# A nanobody against a SleB-domain cell wall hydrolase

The target was a SleB domain-containing cell wall hydrolase from Alphaproteobacteria, possibly a single domain of the full protein. The site lay across helices and neighbouring loops, where hydrophobic side chains sat among charged and polar ones.

Target sequence: MRVAKSKLQTAACIAAMALILTGCSMSGRHSELECMERAMYFESNRSSRDGMIAVGSVVMNRVNSNQFPDSVCGVVGQKGQFAKGILSSKMSSSALPRVQEAARAVLRGERHPLAGGAQFFHQAGYRFPYDNMHYVLVAGGNAFYEKRKSYLVTQPVPPQATEGITGR

Starting nanobody (VHH): QVQLVESGGGLVQAGDSLRLSCAASGRTGIILLMGWFRQAPGKERERVASIYVRISETDYADSVKGRFTISRDNAKRTLYLQMNTLKPEDTAVYYCAARTLSGTEYWGQGTQVTVSS

The predicted pose of the binder on its target:
Amino acid sequence: MRVAKSKLQTAACIAAMALILTGCSMSGRHSELECMERAMYFESNRSSRDGMIAVGSVVMNRVNSNQFPDSVCGVVGQKGQFAKGILSSKMSSSALPRVQEAARAVLRGERHPLAGGAQFFHQAGYRFPYDNMHYVLVAGGNAFYEKRKSYLVTQPVPPQATEGITGR
Amino acid sequence: QVQLVESGGGLVQAGDSLRLSCAASGRTGIILLMGWFRQAPGKERERVASIYVRISETDYADSVKGRFTISRDNAKRTLYLQMNTLKPEDTAVYYCAARTLSGTEYWGQGTQVTVSS
Repeated sequence: MRVAKSKLQTAACIAAMALILTGCSMSGRHSELECMERAMYFESNRSSRDGMIAVGSVVMNRVNSNQFPDSVCGVVGQKGQFAKGILSSKMSSSALPRVQEAARAVLRGERHPLAGGAQFFHQAGYRFPYDNMHYVLVAGGNAFYEKRKSYLVTQPVPPQATEGITGR
Repeated sequence: QVQLVESGGGLVQAGDSLRLSCAASGRTGIILLMGWFRQAPGKERERVASIYVRISETDYADSVKGRFTISRDNAKRTLYLQMNTLKPEDTAVYYCAARTLSGTEYWGQGTQVTVSS
């Protein structure tokens, strides 16, 4: 009694499963430089180098943390964390060369001097009732903060906007 | 933590080529900058070449420009040094090094390169 047909079908299923796994891991769309550019482009005022470097500083503080993905594209693509369409929308502004310069600078190790360990930001002018927000910087239309235990928060209100520190 | 292991050293004649490898393992996502350094007997360790790993920007010591090429295979997490037109003065122990986002430095154990005339 020969069952050669069923054995061949089983082997084909195993091969198909292997191809699916390989295809998923090979579907990456952007270099890390491109992901950093996209974060700066879509999350900051593109006329503010301070704002762009501060966004980049947050991204890299997350990459350096155990609490977030350990790649730039993993951080920028994290669901619900950055602008919708951040990895798919077109970047067509005449400001793109400034974005590209700032992204390279951050990936060379530049950080905003005031960003410290900030891992979060929100649009400037918004108010939140939380007691764990230690603000460090307002730049490029964003307020940047660290999460701290409430008794360690010494700046619960965003400071005045500061520009030109990174732009020399 | 980051671990670095060099390989590819050996004895060659002047004018030959040699390729060094440095395998990186551990938490390599925090690496900012990698480089090759060398130390000849009785001399100070000197930088040979460096690369910013995320943007592939390179820099070279004047003594090796045009002869040596640093590169990295991100998928294999391996740093390379292609050494062409080797000279006796290139004889040294070659070290792989990495600097992290926090400024911490990691070093390999070194690999010997000997160039005979």

Numbering is sequential along each chain and follows no antibody scheme. The structures and binding effects, however believable, were all computed and never measured.

## Around target Arg108 and Asn64

The first trial changed binder Tyr52 to Gln in CDR2, removing a ring that lay against target Arg108. Predicted binding for this variant was much weaker than for the starting design. No reliable pose emerged, which suggested that the arginine needed a broad, flat partner.

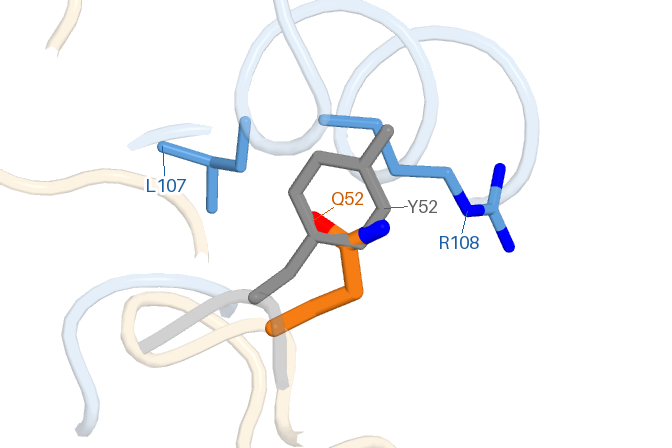
Binder Tyr52 to Gln near target Leu107 and Arg108, with the old side chain gray, the new one orange and target residues blue, as in all close-ups. Throughout, dashed lines are the polar contacts of just the one model drawn; only those that persist from model to model count as bonds in the text.

In CDR3, Leu101 rested on target Met60 and Asn64. With Leu101 to Glu, the binder was expected to bind about as avidly as before, and the substitution was dropped. The glutamate hydrogen-bonded to Asn64 and formed a salt bridge with target Arg111, perhaps just repaying the lost hydrophobic contact.

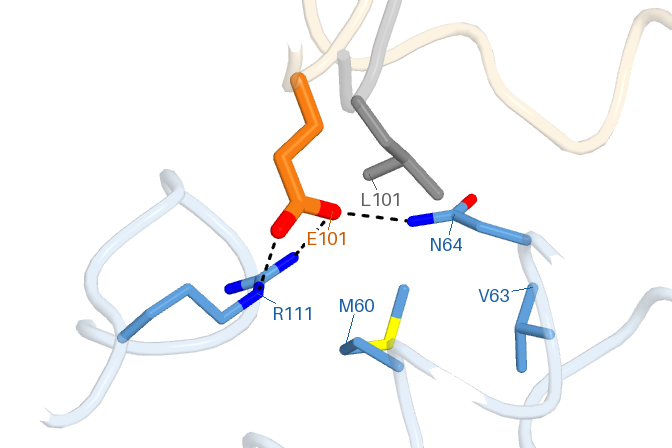
Binder Leu101 to Glu, with target Met60, Asn64 and Arg111.

Next came Leu32 to Asp in CDR1, where the leucine touched target Arg108 and Gly109. Predicted affinity rose sharply, and this became the current lead. Asp32 made no persistent contact itself, but binder Leu101 now reached target Val63, and binder Ser102 hydrogen-bonded to target Asn64. The direct contacts did not explain the gain, though a negative charge plausibly suited the nearby target arginines.

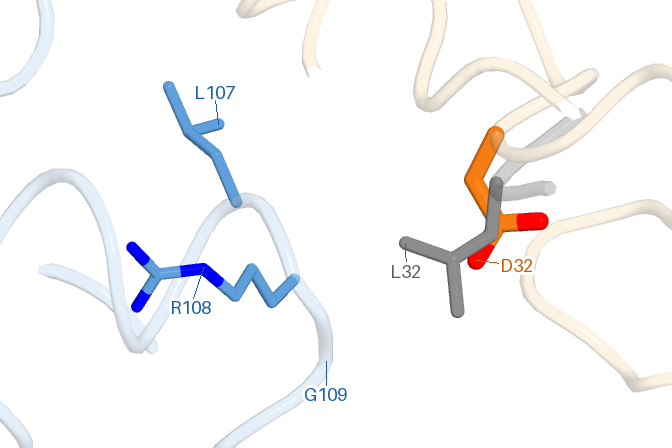
Binder Leu32 to Asp, with target Leu107, Arg108 and Gly109.

Tyr52 to Phe then removed the hydroxyl from the ring lying on target Arg108. This sequence bound with essentially unchanged tightness in the model and was not kept. Phenylalanine preserved the contact, so the ring seemed to matter more than its hydroxyl.

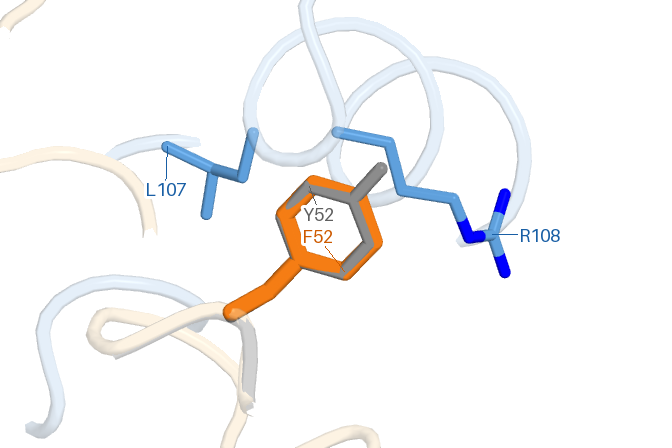
Binder Tyr52 to Phe, with target Leu107 and Arg108.

Leu101 to Ile rearranged the side chain covering target Met60, Val63 and Asn64. The variant's predicted binding was stronger than that of the current lead, which it replaced. Isoleucine touched the same residues, while the hydrogen bond from binder Ser102 disappeared. Its branching near the backbone may have improved the fit or steadied CDR3, but the contacts left the cause open.

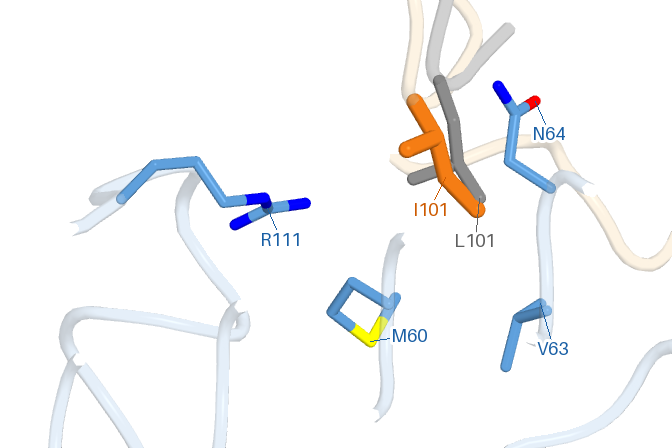
Binder Leu101 to Ile, with target Met60, Val63 and Asn64.

Tyr52 to Phe was retried with both Asp32 and Ile101 in place, the tyrosine still lying on target Arg108. The binder was expected to bind about as avidly as the current lead, so tyrosine stayed. Again, either ring made the same contact.

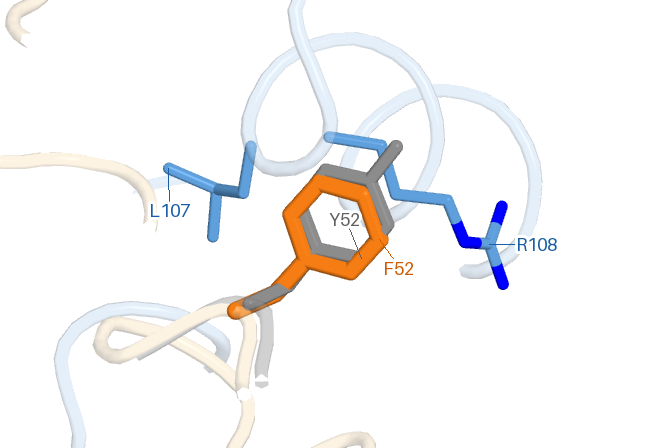
Binder Tyr52 to Phe in the Ile101 background, with target Leu107 and Arg108.

## The Val63–Asn66 segment and the helical face

Arg27 to Ile replaced a CDR1 side chain that hydrogen-bonded to target Asn66 and to the backbone of Val63, Asn64 and Ser65. Predicted affinity fell steeply. Isoleucine found no lasting partner, and binder Arg54 lost its packing against target Glu32, Met60 and Leu107. New hydrogen bonds, from binder Arg99 to the target Arg108 backbone and from the binder Ile101 backbone to target Arg111, did not compensate. Arg27 probably anchored this edge through hydrogen bonds that a hydrocarbon side chain cannot offer.

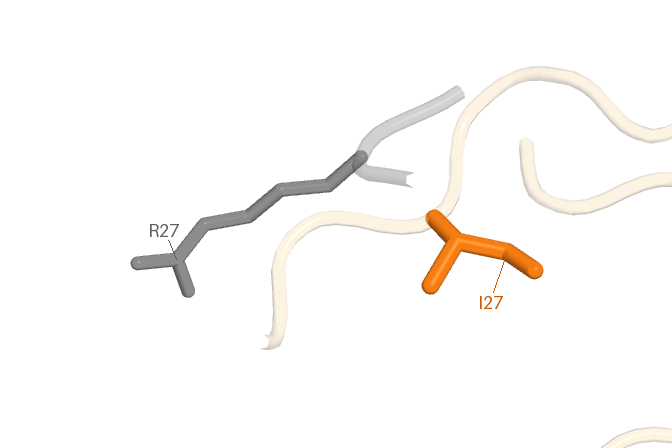
Binder Arg27 to Ile, with the old binder laid onto the new pose and no target residue close enough to draw.

In CDR2, Ile55 nestled against target Leu33, Leu107 and Arg108. The sequence containing Ile55 to Asp bound far more loosely in the model. The nanobody adopted a different pose, with the aspartate forming a salt bridge to target Arg29. Burying a charge against the leucines was presumably too costly, even with an arginine alongside.

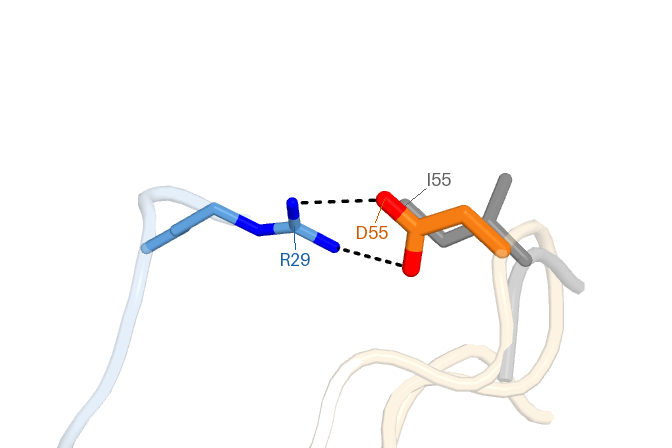
Binder Ile55 to Asp near target Arg29, with the old binder laid onto the new pose.

Its neighbour Arg54 lay along target Glu32, Met60 and Leu107 and formed a salt bridge with that glutamate. For the Arg54 to Asn variant, computed binding was much weaker than for the current lead. Asparagine still touched Glu32 and Leu107 but lost Met60 and the salt bridge, apparently lacking both reach and charge.

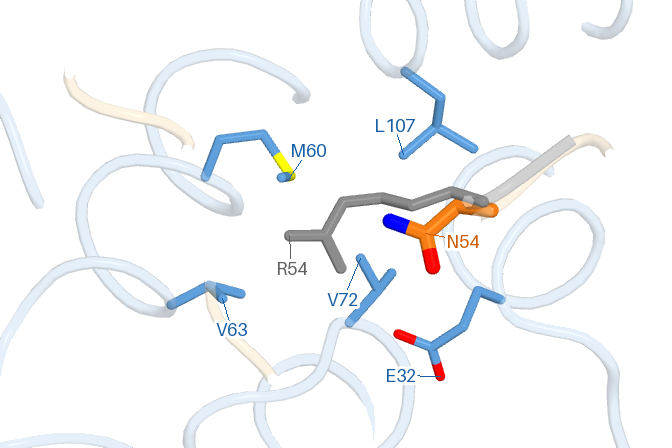
Binder Arg54 to Asn, with target Glu32, Met60 and Leu107.

Arg54 to Ser put a still smaller residue in that place. This binder was expected to bind far less avidly than the current lead. The pose shifted and serine retained only target Leu107, consistent with a need for a long, positive side chain.

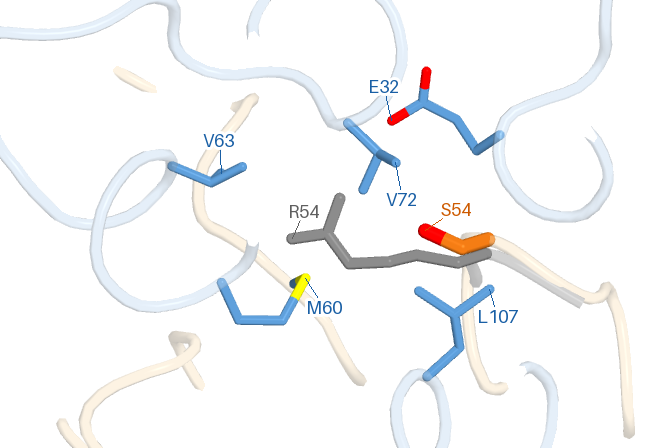
Binder Arg54 to Ser, with target Glu32, Met60 and Leu107.

Tyr52 to Arg exchanged the ring on target Arg108 for a positive charge. Predicted affinity dropped heavily, and the complex could not be modelled with confidence. Like charges may have repelled, but since neutral glutamine had also fared badly, losing the aromatic ring was the simpler explanation.

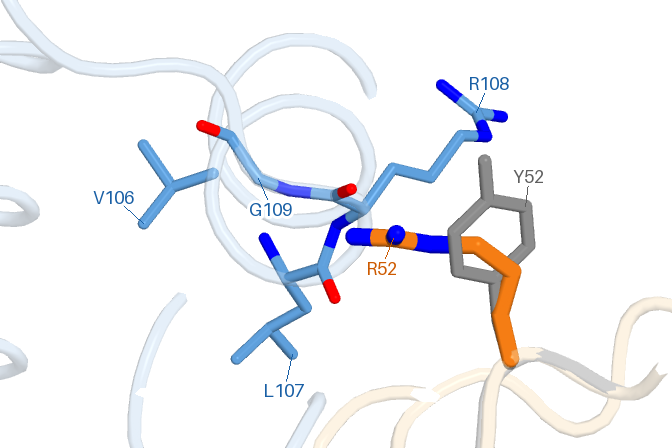
Binder Tyr52 to Arg, laid onto the earlier design's pose, with target Val106 through Gly109.

## The Asp70 rim and the charged side chains

Gly29 to Pro altered a CDR1 residue that only grazed target Val63 and Asp70. The new sequence bound much more loosely in the prediction. Proline made no steady contact, and binder Arg27 lost its hydrogen bonds to the target Val63–Ser65 backbone, although binder Arg99 gained one to the target Arg108 backbone. The rigid ring probably bent the loop away from the shape Arg27 required.

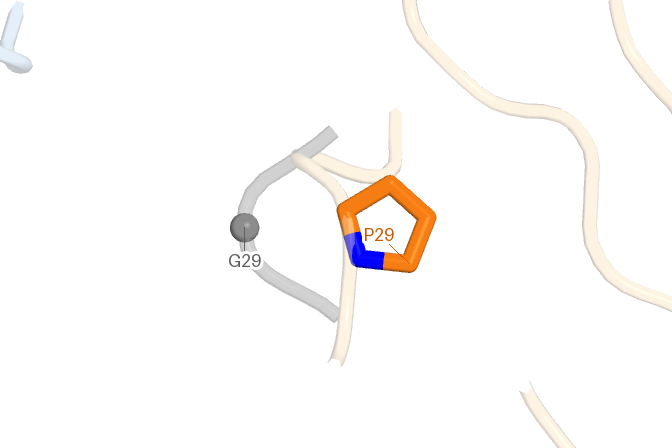
Binder Gly29 to Pro, with the old binder laid onto the new pose and no target residue close enough to draw.

Glu57 to Tyr removed the CDR2 carboxylate that formed salt bridges with target Arg104 and Arg108. This variant's predicted binding was far weaker than the current lead's, and no dependable pose was found. A bulky neutral ring seemed unable to stand in for a charge shared between those arginines.

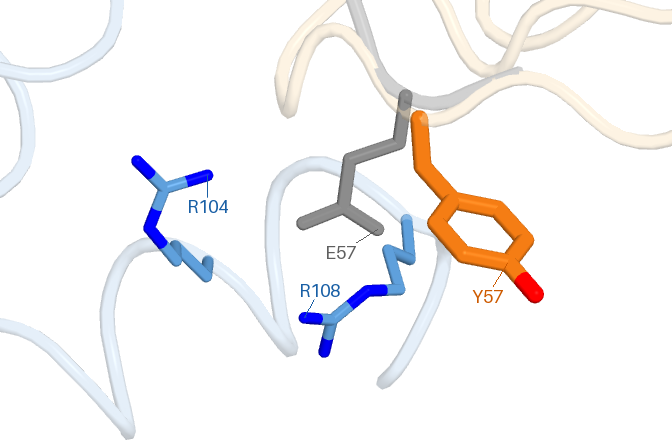
Binder Glu57 to Tyr, laid onto the earlier design's pose, with target Arg104 and Arg108.

Arg54 to Ile tested a hydrophobic residue where the arginine met target Glu32, Met60 and Leu107. The binder was expected to bind much less avidly. In a shifted pose, isoleucine touched target Glu32 and Leu33, binder Ile30 reached that same glutamate, and binder Ile55 engaged target Arg104 through packing and a backbone hydrogen bond. Meanwhile binder Arg27 lost its grip on the target backbone. Like asparagine and serine, isoleucine lacked the length and charge that seemed to matter here.

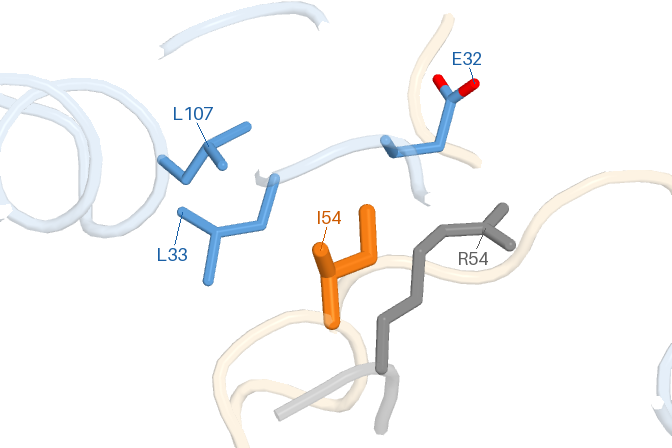
Binder Arg54 to Ile near target Glu32, Leu33 and Leu107, with the old binder laid onto the new pose.

In the current lead, binder Asp32 had by now formed a salt bridge with target Arg111. With Asp32 to Phe, predicted affinity decreased greatly. No trustworthy pose remained, probably because the charge pair was gone and a large ring had to be accommodated.

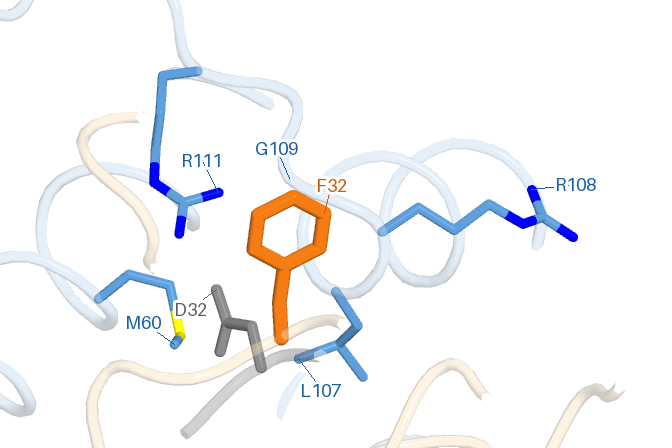
Binder Asp32 to Phe, with target Leu107, Arg108, Gly109 and Arg111.

Gly29 to Ser added a small side chain where the glycine skimmed target Val63 and Asp70. This sequence bound more tightly in the model and became the current lead. Serine settled against Asp70, likely adding contact without the backbone constraint imposed by proline.

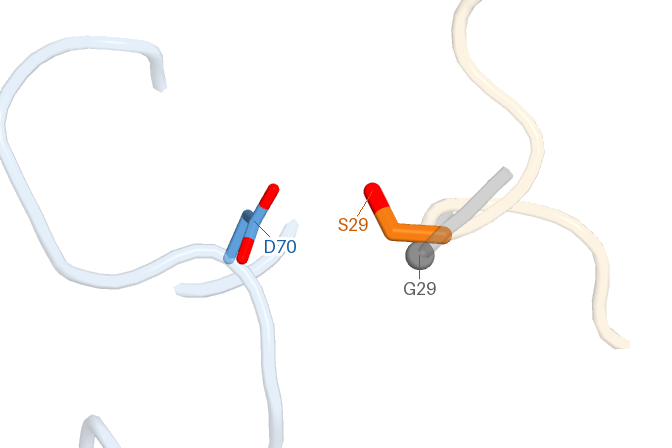
Binder Gly29 to Ser, with target Asp70.

Asp32 to Ile replaced the partner of target Arg111 with a branched hydrocarbon. The variant's computed binding was much weaker than the current lead's. Isoleucine merely brushed target Leu107, Arg108 and Gly109. Leucine, phenylalanine and isoleucine had all trailed aspartate, pointing to a preference for negative charge over hydrophobic bulk.

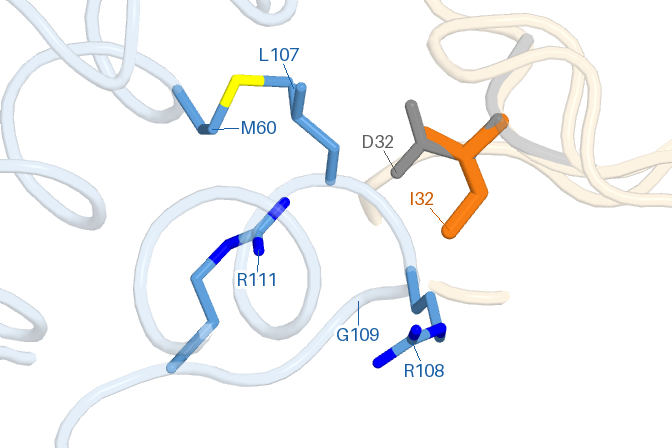
Binder Asp32 to Ile, with target Leu107, Arg108, Gly109 and Arg111.

## The whole interface

The best design combined Leu32 to Asp, Leu101 to Ile and Gly29 to Ser. It had a confidently modelled interface and was predicted to bind far more strongly than the starting nanobody.

Final sequence: QVQLVESGGGLVQAGDSLRLSCAASGRTSIIDLMGWFRQAPGKERERVASIYVRISETDYADSVKGRFTISRDNAKRTLYLQMNTLKPEDTAVYYCAARTISGTEYWGQGTQVTVSS

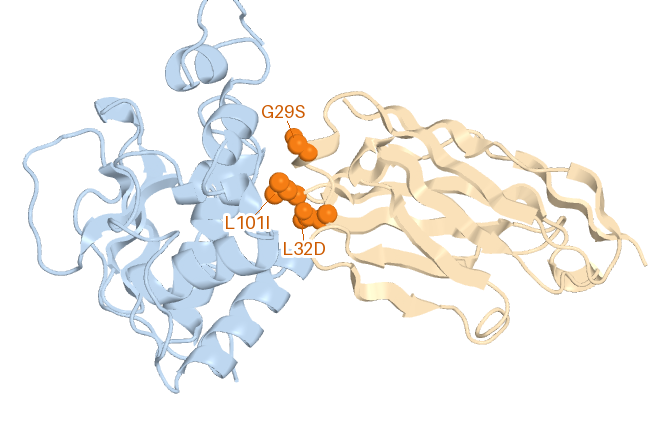
The final complex, with the target pale blue, the binder pale orange and the side chains that differ from the start as orange spheres.

Against this target, the predictions favored acidic binder residues facing the arginines: Asp32 for target Arg111, and Glu57 for target Arg104 and Arg108. They also favored arginine at binder position 27, to hold the target Val63–Ser65 backbone, and at 54, to lie along target Met60 and Leu107 while pairing with Glu32. Binder Arg99 added a hydrogen bond to the target Arg108 backbone, though it was never varied.

The preferred packing came from Tyr or Phe at binder position 52 against target Arg108, Ile55 against target Leu33 and Leu107, Ile101 over target Met60, Val63 and Asn64, and a small Ser29 beside target Asp70. The predictions argued against proline at binder position 29, hydrophobic residues at 27 or 32, losing the ring at 52, shorter neutral side chains at 54, an acid at 55, and giving up the acid at 57.